User: A nanobody has to grip a patch of helix and loop that offers two kinds of surface side by side: greasy side chains that want to be buried, and polar or charged ones that want a partner. One small paratope must satisfy both. The target is the DUF6848 domain-containing protein from Desulfovibrionaceae.
Target sequence: MADDTPTKATEYVELKHEFFDRFKDADVTFKFHFKRPSTPQVARVQKSVLKNAGQAFRNLIMETVKPEDKDALKTALDEYSGLASTFGGALMASCGFGDLGN
Starting nanobody: QVQLQESGGGLVQPGGSLRLSCAASGSIRGILTMGWYRQDPGKGRELVALITSLGFTDYAGSVKGRFTISRDNAKNTVYLEMSSLKPEDTAVYYCNALVLLRDLYVRHFWGQGTQVTVSS

Here is the predicted structure of the unmutated complex.
Amino acid sequence: MADDTPTKATEYVELKHEFFDRFKDADVTFKFHFKRPSTPQVARVQKSVLKNAGQAFRNLIMETVKPEDKDALKTALDEYSGLASTFGGALMASCGFGDLGN
Amino acid sequence: QVQLQESGGGLVQPGGSLRLSCAASGSIRGILTMGWYRQDPGKGRELVALITSLGFTDYAGSVKGRFTISRDNAKNTVYLEMSSLKPEDTAVYYCNALVLLRDLYVRHFWGQGTQVTVSS
Repeated sequence: MADDTPTKATEYVELKHEFFDRFKDADVTFKFHFKRPSTPQVARVQKSVLKNAGQAFRNLIMETVKPEDKDALKTALDEYSGLASTFGGALMASCGFGDLGN
Repeated sequence: QVQLQESGGGLVQPGGSLRLSCAASGSIRGILTMGWYRQDPGKGRELVALITSLGFTDYAGSVKGRFTISRDNAKNTVYLEMSSLKPEDTAVYYCNALVLLRDLYVRHFWGQGTQVTVSS
């Protein structure tokens, strides 16, 4: 069957992070779904990172996460504040940041 | 993982000019900010100027109007044009970069420092 419409881009993409938590002596896995940041959201990260990179990334990922994932993400960030940079950095990379399109 | 190579420091008389450069190399996915801090002996590092990949800047009040930061994203290089230099600008100047690494961690890196001395 011929598809006479283009394949639509995925509105949300899954980002995953796994690490060993030495204080729990256990592997920890997080998966969350994020939509593409808008141009204004990217610009705000660029301005905010000059003052507080962690907060800039936290705001970005809380604004772009799939609503169904939002409470779980907040809980994860309260326990592992470093996930803000992990998921925020990965989200920016998934949108072409770091491959020099600025 | 990441190296910052600074150049351009030196001795200059009051009112003079210098241009600092800093090039980043290594396992880099992208660089969110680059810039310069400075430090007097026995004191902490203080901001001089920062620039983002989109060109947003932040300057210390004491250098506004005299220093200009710019960056060449293709070369991962930041420049500081310093003019109207004063004795109080004497310090070790450190390059800093906030880098997105290829493993997607985001970390600060520092150069080894370059001395700027302003004296008659």
Where does the binder sit, and how far can the answers be trusted?

Model: Residues are numbered sequentially along each chain. In the modelled complex, the binder's CDR2 lies along a target helix carrying Q46, K47, L50 and K51. Its CDR1 and CDR3 cover a greasier area around the target's F57, G89, A90 and F97. Every pose and every outcome here is a computational estimate drawn from the predicted interface; nothing has been measured. Each trial is compared with the working design, the best one so far.

User: Trial 1 pairs L54S in CDR2 with V106I in CDR3. L54 packs against the target's Q46 and hydrogen-bonds to it through its backbone, while V106 rests on F57 and S85. What does L54S+V106I do to the strength of the complex?

Model: Nothing notable, by prediction, so the working design stays as it is. The pose itself changes, though. S54 now touches the target's L100, and I106 reaches K16, H17, T86, F87 and A90, with backbone hydrogen bonds to K16 and H17. Because the binder has moved, this says little about either edit in the original pose.

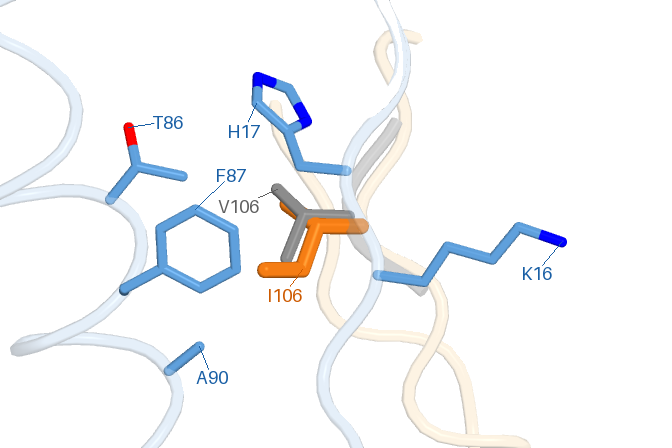
Close-up of V106I, with the old binder laid onto the new pose: old side chain gray, new one orange, and target residues K16, H17, T86, F87 and A90 blue. Dashes in these pictures mark polar contacts in a single prediction; the description keeps to bonds found in a majority of the models.

User: Trial 2 is D58E, at the end of CDR2, where D58 forms a salt bridge with the target's K51. Could D58E weaken the interaction with the target?

Model: Yes, it likely weakens it, and D58 stays. The model settles on no trustworthy pose for E58, so there are no new contacts to read. Glutamate keeps the negative charge but is longer, so the likely inference is that length matters here as well as charge.

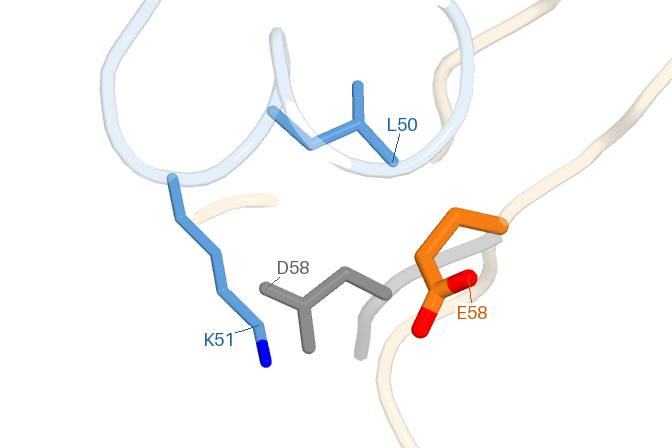
Close-up of D58E beside target residues L50 and K51.

User: Trial 3 is F56K, also in CDR2. F56 lies against the target's Q46 and K47. Is the F56K variant a weaker or stronger partner for the target?

Model: Weaker, it appears from the prediction, and F56 is kept. Again the model gives no pose worth interpreting. A plausible reason is charge: the edit swaps an aromatic ring for a positive side chain right beside the target's own positive K47.

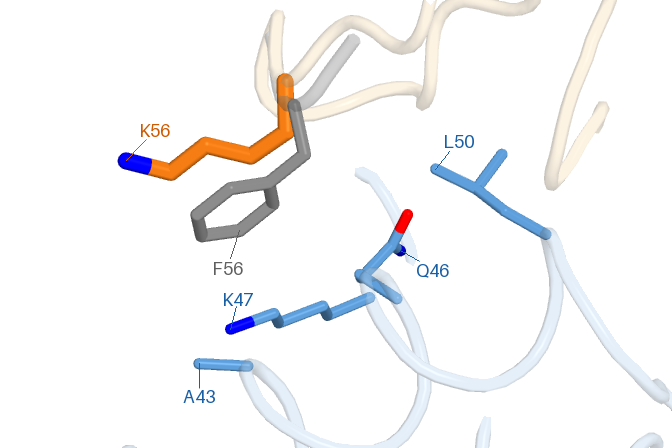
Close-up of F56K with target residues A43, Q46, K47 and L50.

User: Trial 4 moves to CDR1 with I31Y. I31 makes only marginal contact with the target's F97. Would I31Y leave the binder binding the target any differently from the working design?

Model: Yes, more weakly, according to the prediction, so I31 remains. No reliable pose comes out for Y31, and so slight an original contact doesn't explain the loss. Tyrosine's extra bulk may be hard to accommodate, but that is only a guess.

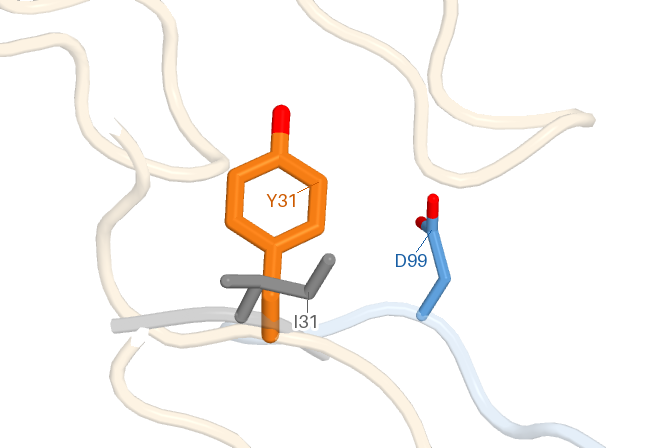
Close-up of I31Y with target residue D99.

User: Trial 5 is L32T, next door in CDR1. L32 is buried against two aromatic residues of the target, F57 and F97. Does the L32T variant enhance binding of the binder to the target?

Model: No, it is predicted to reduce binding, and L32 is retained. The model can't place the variant with confidence. Threonine is smaller and more polar than leucine, so it probably offers too little greasy surface to the two phenylalanines.

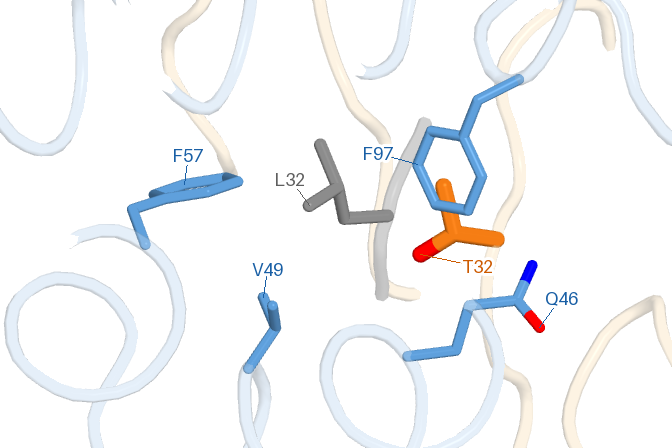
Close-up of L32T with target residues Q46, V49, F57 and F97.

User: Trial 6 returns to CDR2 with T52S+F56Y. T52 hydrogen-bonds to the target's Q46 and touches Q46 and L50, and F56 covers Q46 and K47. What does T52S+F56Y do to the strength of the complex?

Model: It strengthens it, by prediction, and both edits are carried forward. S52 keeps its hydrogen bond to Q46 but gives up the contact with the target's L50, which the binder's T33 now touches. Y56 still covers Q46 and K47, and D58 also packs on K51. Tyrosine keeps the aromatic ring while adding a hydroxyl, which may suit this polar stretch, but the two edits were not tried apart, so neither can claim the gain.

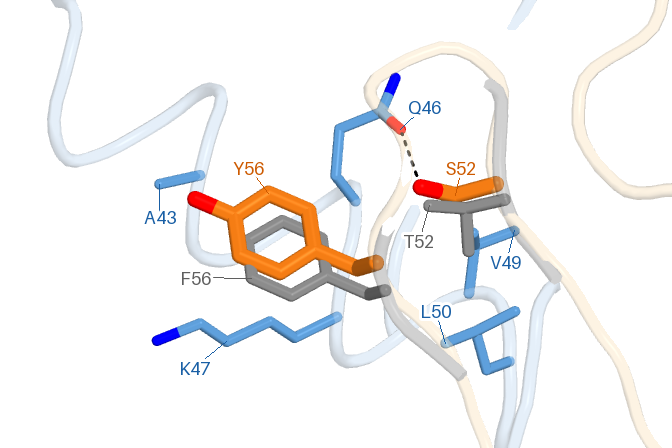
Close-up of T52S and F56Y with target residues A43, Q46, K47, V49 and L50.

User: Trial 7 is L54R+Y56H. In the working design L54 packs on the target's Q46 and L100 and has a backbone hydrogen bond to Q46, while Y56 covers Q46 and K47. Could L54R+Y56H weaken the interaction with the target?

Model: Yes, it likely weakens it, so L54 and Y56 stay. R54 still touches Q46, but without the backbone hydrogen bond, and H56 reaches only K47. The neighbours suffer too: S52 loses its contacts with Q46, and S53 loses its backbone hydrogen bond there. The binder's L100 gains F97, evidently not enough to compensate. Histidine's smaller ring may cover the helix less well, though the pair can't be separated.

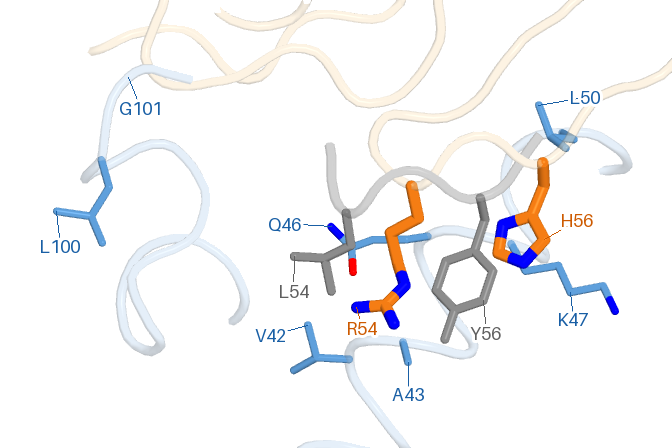
Close-up of L54R and Y56H with target residues V42, A43, Q46, K47, L50, L100 and G101.

User: Trial 8 is L50Q+S53G. The binder's L50 packs on the target's L50, and S53 bonds to Q46 through both its backbone and its side chain. Is the L50Q+S53G variant a weaker or stronger partner for the target?

Model: Weaker, it appears from the prediction, and neither edit is kept. Q50 still touches the target's L50 and gains a hydrogen bond to its backbone. G53 keeps the backbone bond to Q46 but has no side chain to make the other, and D58 loses its packing on L50 and K51. The missing side-chain bond is one likely cost; placing polar glutamine against a leucine may be another.

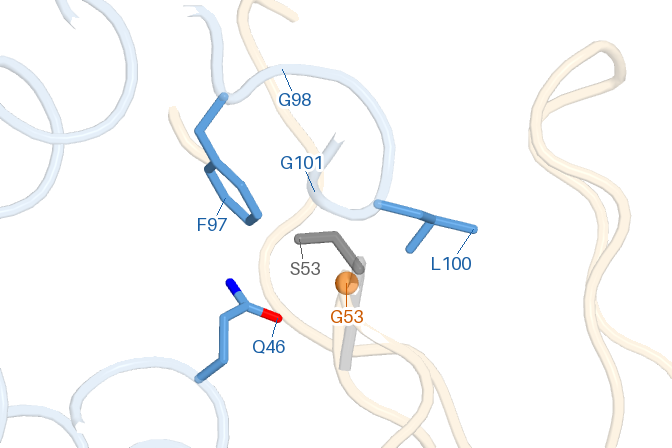
Close-up of S53G with target residues Q46, F97, G98, L100 and G101.

User: Trial 9 is L32F. L32 now sits among the target's F57, M92 and F97. Would L32F leave the binder binding the target any differently from the working design?

Model: Yes, much more strongly, the prediction says, and L32F joins the working design. F32 keeps all three contacts and adds G89, while V106 lets go of F57. The likely reason is that a larger, aromatic side chain fills this greasy, partly aromatic pocket better than leucine does.

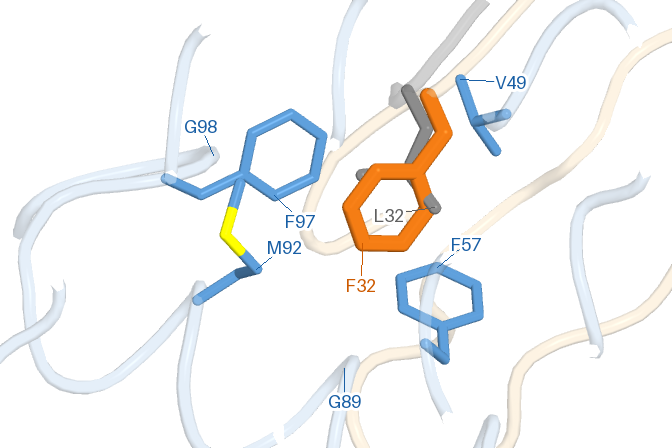
Close-up of L32F with target residues V49, F57, G89, M92, F97 and G98.

User: Trial 10 is S52G+Y56S in CDR2. S52 hydrogen-bonds to the target's Q46 and packs on it, and Y56 covers Q46 and K47. Does the S52G+Y56S variant enhance binding of the binder to the target?

Model: No, it is predicted to reduce binding by a wide margin, and the working design stands. No dependable pose emerges. Together the edits remove a hydroxyl and an aromatic ring that both face Q46, which probably strips this stretch of its grip, though the share of each is unknown.

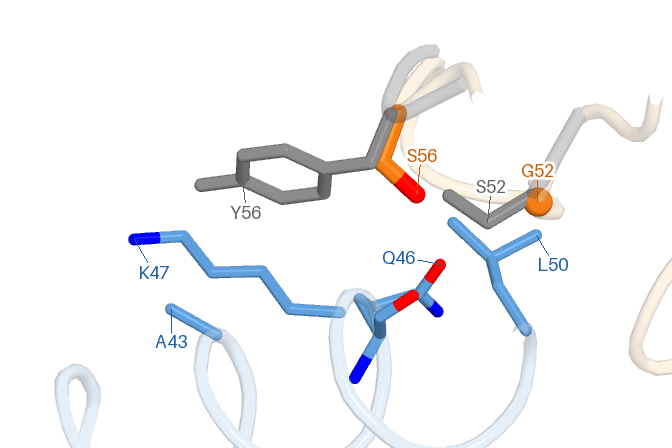
Close-up of S52G and Y56S, laid onto the earlier design's pose, with target residues A43, Q46, K47 and L50.

User: Trial 11 is R29E+D58E. The side chain of R29, in CDR1, hydrogen-bonds to the backbone of the target's D99 and packs on that residue. D58 holds its salt bridge with K51 and also touches L50. What does R29E+D58E do to the strength of the complex?

Model: It weakens it greatly, by prediction, and both original residues remain. The model finds no pose to rely on. R29E puts a negative charge near the negative D99, a likely source of repulsion. But D58E was already unfavorable alone in the earlier design, so the damage can't be assigned to R29E.

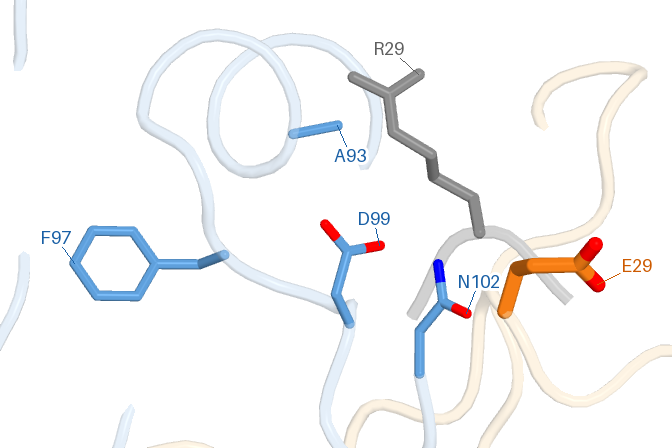
Close-up of R29E with target residues A93, F97, D99 and N102.

User: Trial 12 tests that position alone with R29F, replacing the arginine that bonds to the backbone of D99. Could R29F weaken the interaction with the target?

Model: Unlikely; it should stay similar, and R29 is kept. F29 gives up D99 and packs on the target's A93 and G98 instead. The inference is a trade, with greasy contact making up for the lost polar one.

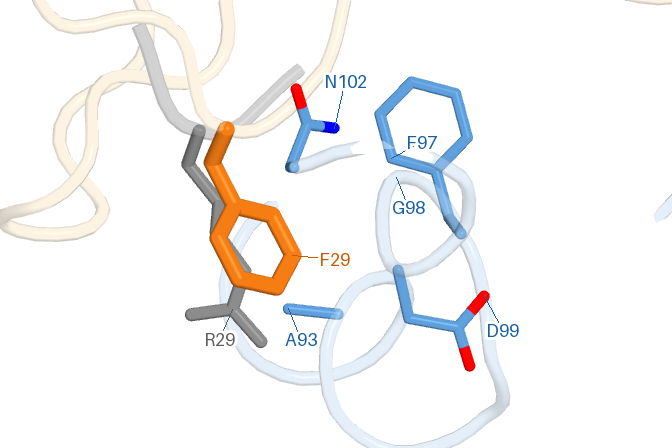
Close-up of R29F with target residues A93, F97, G98, D99 and N102.

User: Trial 13 is V106Q in CDR3. V106 currently packs on the target's S85. Is the V106Q variant a weaker or stronger partner for the target?

Model: Far weaker, it appears from the prediction, so V106 stays. Q106 only grazes F57 and S85. Around it, F32 leaves F57 and touches Q46 and V49, T33 loses V49, and the binder's L100 gains F57. A polar side chain is probably a poor match for a spot next to F57, and the surrounding contacts rearrange with it.

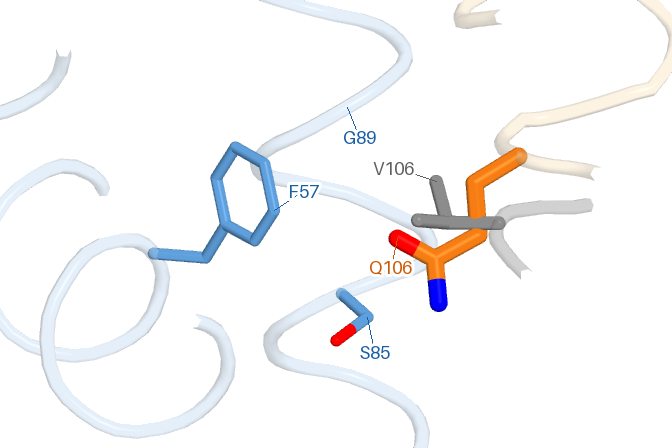
Close-up of V106Q with target residues F57, S85 and G89.

User: Trial 14 is L100Y, also in CDR3. The binder's L100 packs on the target's G89 and F97. Would L100Y leave the binder binding the target any differently from the working design?

Model: Yes, more weakly, by prediction, and L100 is retained. Y100 still touches G89 but swaps F97 for A93. Tyrosine is bulkier and more polar than leucine, and one or both may explain why it misses F97.

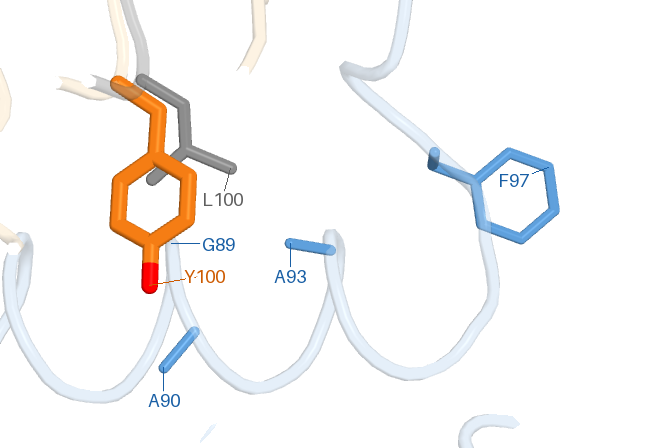
Close-up of L100Y with target residues G89, A90, A93 and F97.

User: Trial 15 is I28E+S53D. I28, in CDR1, has no steady contact with the target, while S53 bonds to Q46 through backbone and side chain. Does the I28E+S53D variant enhance binding of the binder to the target?

Model: No, it is predicted to reduce binding, and neither edit is adopted. E28 comes only marginally near D99. D53 keeps the backbone bond to Q46 and touches F97, but loses the side-chain bond. The pair adds two negative charges, at least one of them near the negative D99, which likely hurts; which edit costs more is unclear.

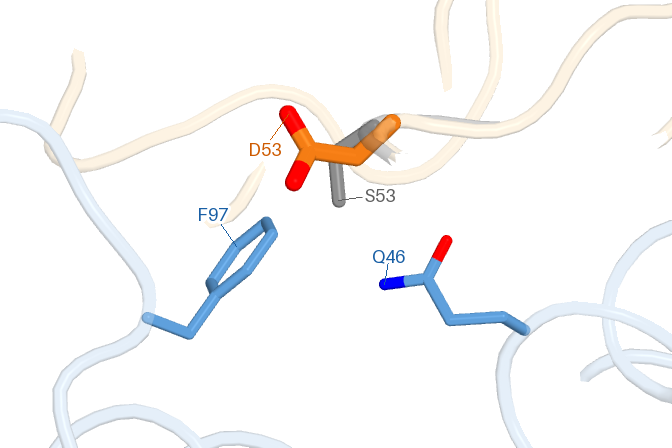
Close-up of S53D with target residues Q46 and F97.

User: Trial 16 is H108Y, at the far end of CDR3, where H108 has no steady contact with the target. What does H108Y do to the strength of the complex?

Model: It strengthens it, by prediction, and H108Y is carried forward. Y108 itself makes only a faint contact with the target's A53. Elsewhere, R29 gains packing on A93 and a salt bridge with D99. Those contacts may contribute, but how a change at 108 would bring them about isn't evident from the contacts.

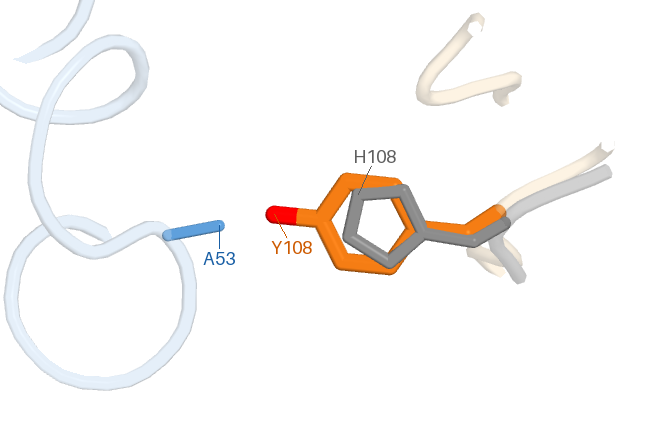
Close-up of H108Y with target residue A53.

User: Trial 17 is L100I, replacing the binder's leucine that packs on G89 and F97. Could L100I weaken the interaction with the target?

Model: Yes, it likely weakens it, so L100 stays. I100 keeps G89 but loses F97. I31 gains the target's L100 and F32 gains G89, while R29 loses a hydrogen bond to the backbone of F97 and L104 loses A90. Isoleucine is as greasy as leucine but branches differently, so side-chain shape is the likely issue.

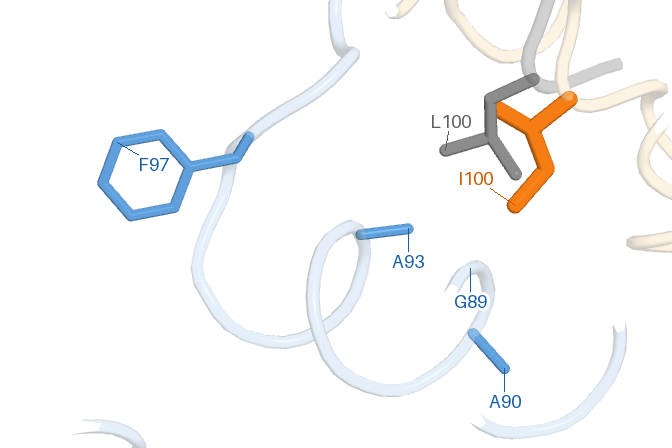
Close-up of L100I with target residues G89, A90, A93 and F97.

User: Trial 18 is Y56W in CDR2, where Y56 covers the target's Q46 and K47. Is the Y56W variant a weaker or stronger partner for the target?

Model: Weaker, it appears from the prediction, and Y56 is kept. W56 touches K47 but no longer Q46. S52 loses its contacts with Q46, and S53 loses its backbone bond there. Tryptophan is aromatic too, so its greater size is the probable trouble.

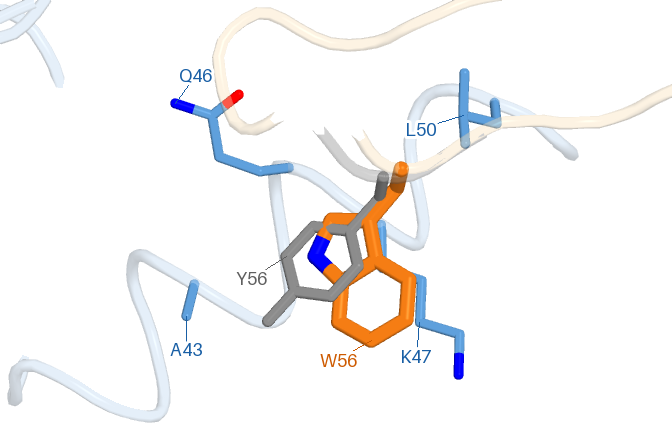
Close-up of Y56W with target residues A43, Q46, K47 and L50.

User: Trial 19 is D58W. D58 packs on the target's L50 and K51 and holds the salt bridge with K51. Would D58W leave the binder binding the target any differently from the working design?

Model: Yes, more weakly, by prediction, and D58 remains. W58 makes only slight contact with L50, and the salt bridge is gone. An uncharged ring can't replace the aspartate's charge opposite a lysine, which is the likely reason.

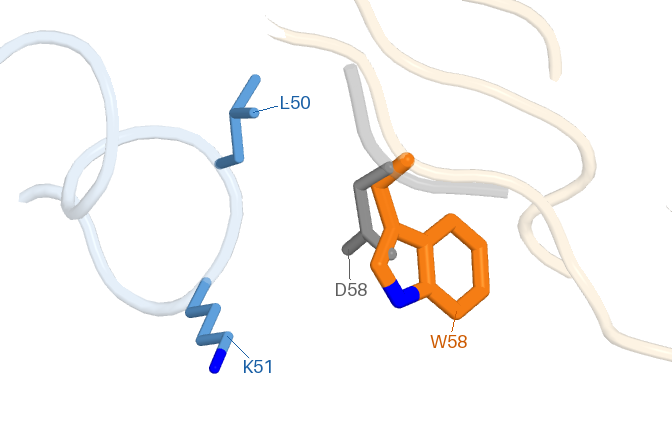
Close-up of D58W with target residues L50 and K51.

User: Which design comes out best overall, and what does it carry?

Model: The best is the working design as it stands after H108Y. It carries T52S, F56Y, L32F and H108Y, and is predicted to bind far more strongly than the starting nanobody.
Final design: QVQLQESGGGLVQPGGSLRLSCAASGSIRGIFTMGWYRQDPGKGRELVALISSLGYTDYAGSVKGRFTISRDNAKNTVYLEMSSLKPEDTAVYYCNALVLLRDLYVRYFWGQGTQVTVSS

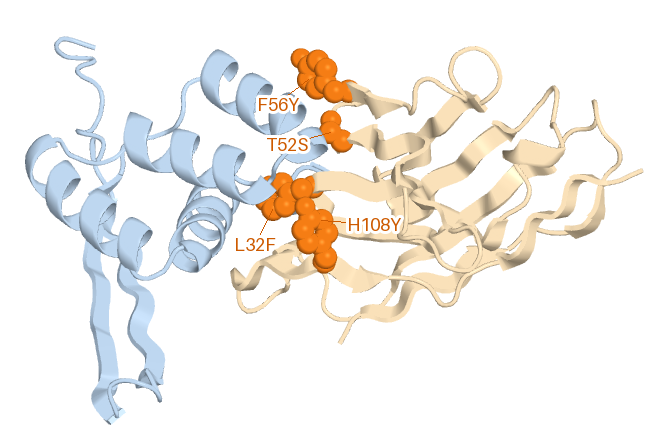
The whole final complex, target pale blue and binder pale orange, with the side chains that differ from the start shown as orange spheres.

User: So what does this target want from a binder?

Model: The predictions favor a greasy centre with a polar, charge-matched edge. At the centre, position 32 favors a large aromatic: phenylalanine does far better than leucine, and threonine does worse. Position 100 favors leucine specifically, since both tyrosine and isoleucine lose F97 and fare worse. Position 106 favors a greasy side chain over glutamine; isoleucine remains open, because it was tried only alongside L54S and in a different pose.

Along the helix, position 58 favors aspartate facing K51, with both glutamate and tryptophan predicted to be weaker. Position 56 favors a mid-sized aromatic: lysine and tryptophan each do worse, and histidine and serine appear only in losing pairs. Serines at 52 and 53 hold Q46, and the edits that removed their side-chain bonds sit in losing pairs too, so that lesson is suggestive rather than isolated.

Near D99, arginine or phenylalanine at 29 is predicted to serve about equally well, while added negative charge appears only in losing pairs. Tyrosine is favored at 108, for reasons the contacts leave unclear, but not at 31. What to avoid, then, is polar substitution in the greasy centre, positive charge beside K47, and extra bulk where Y56 meets Q46.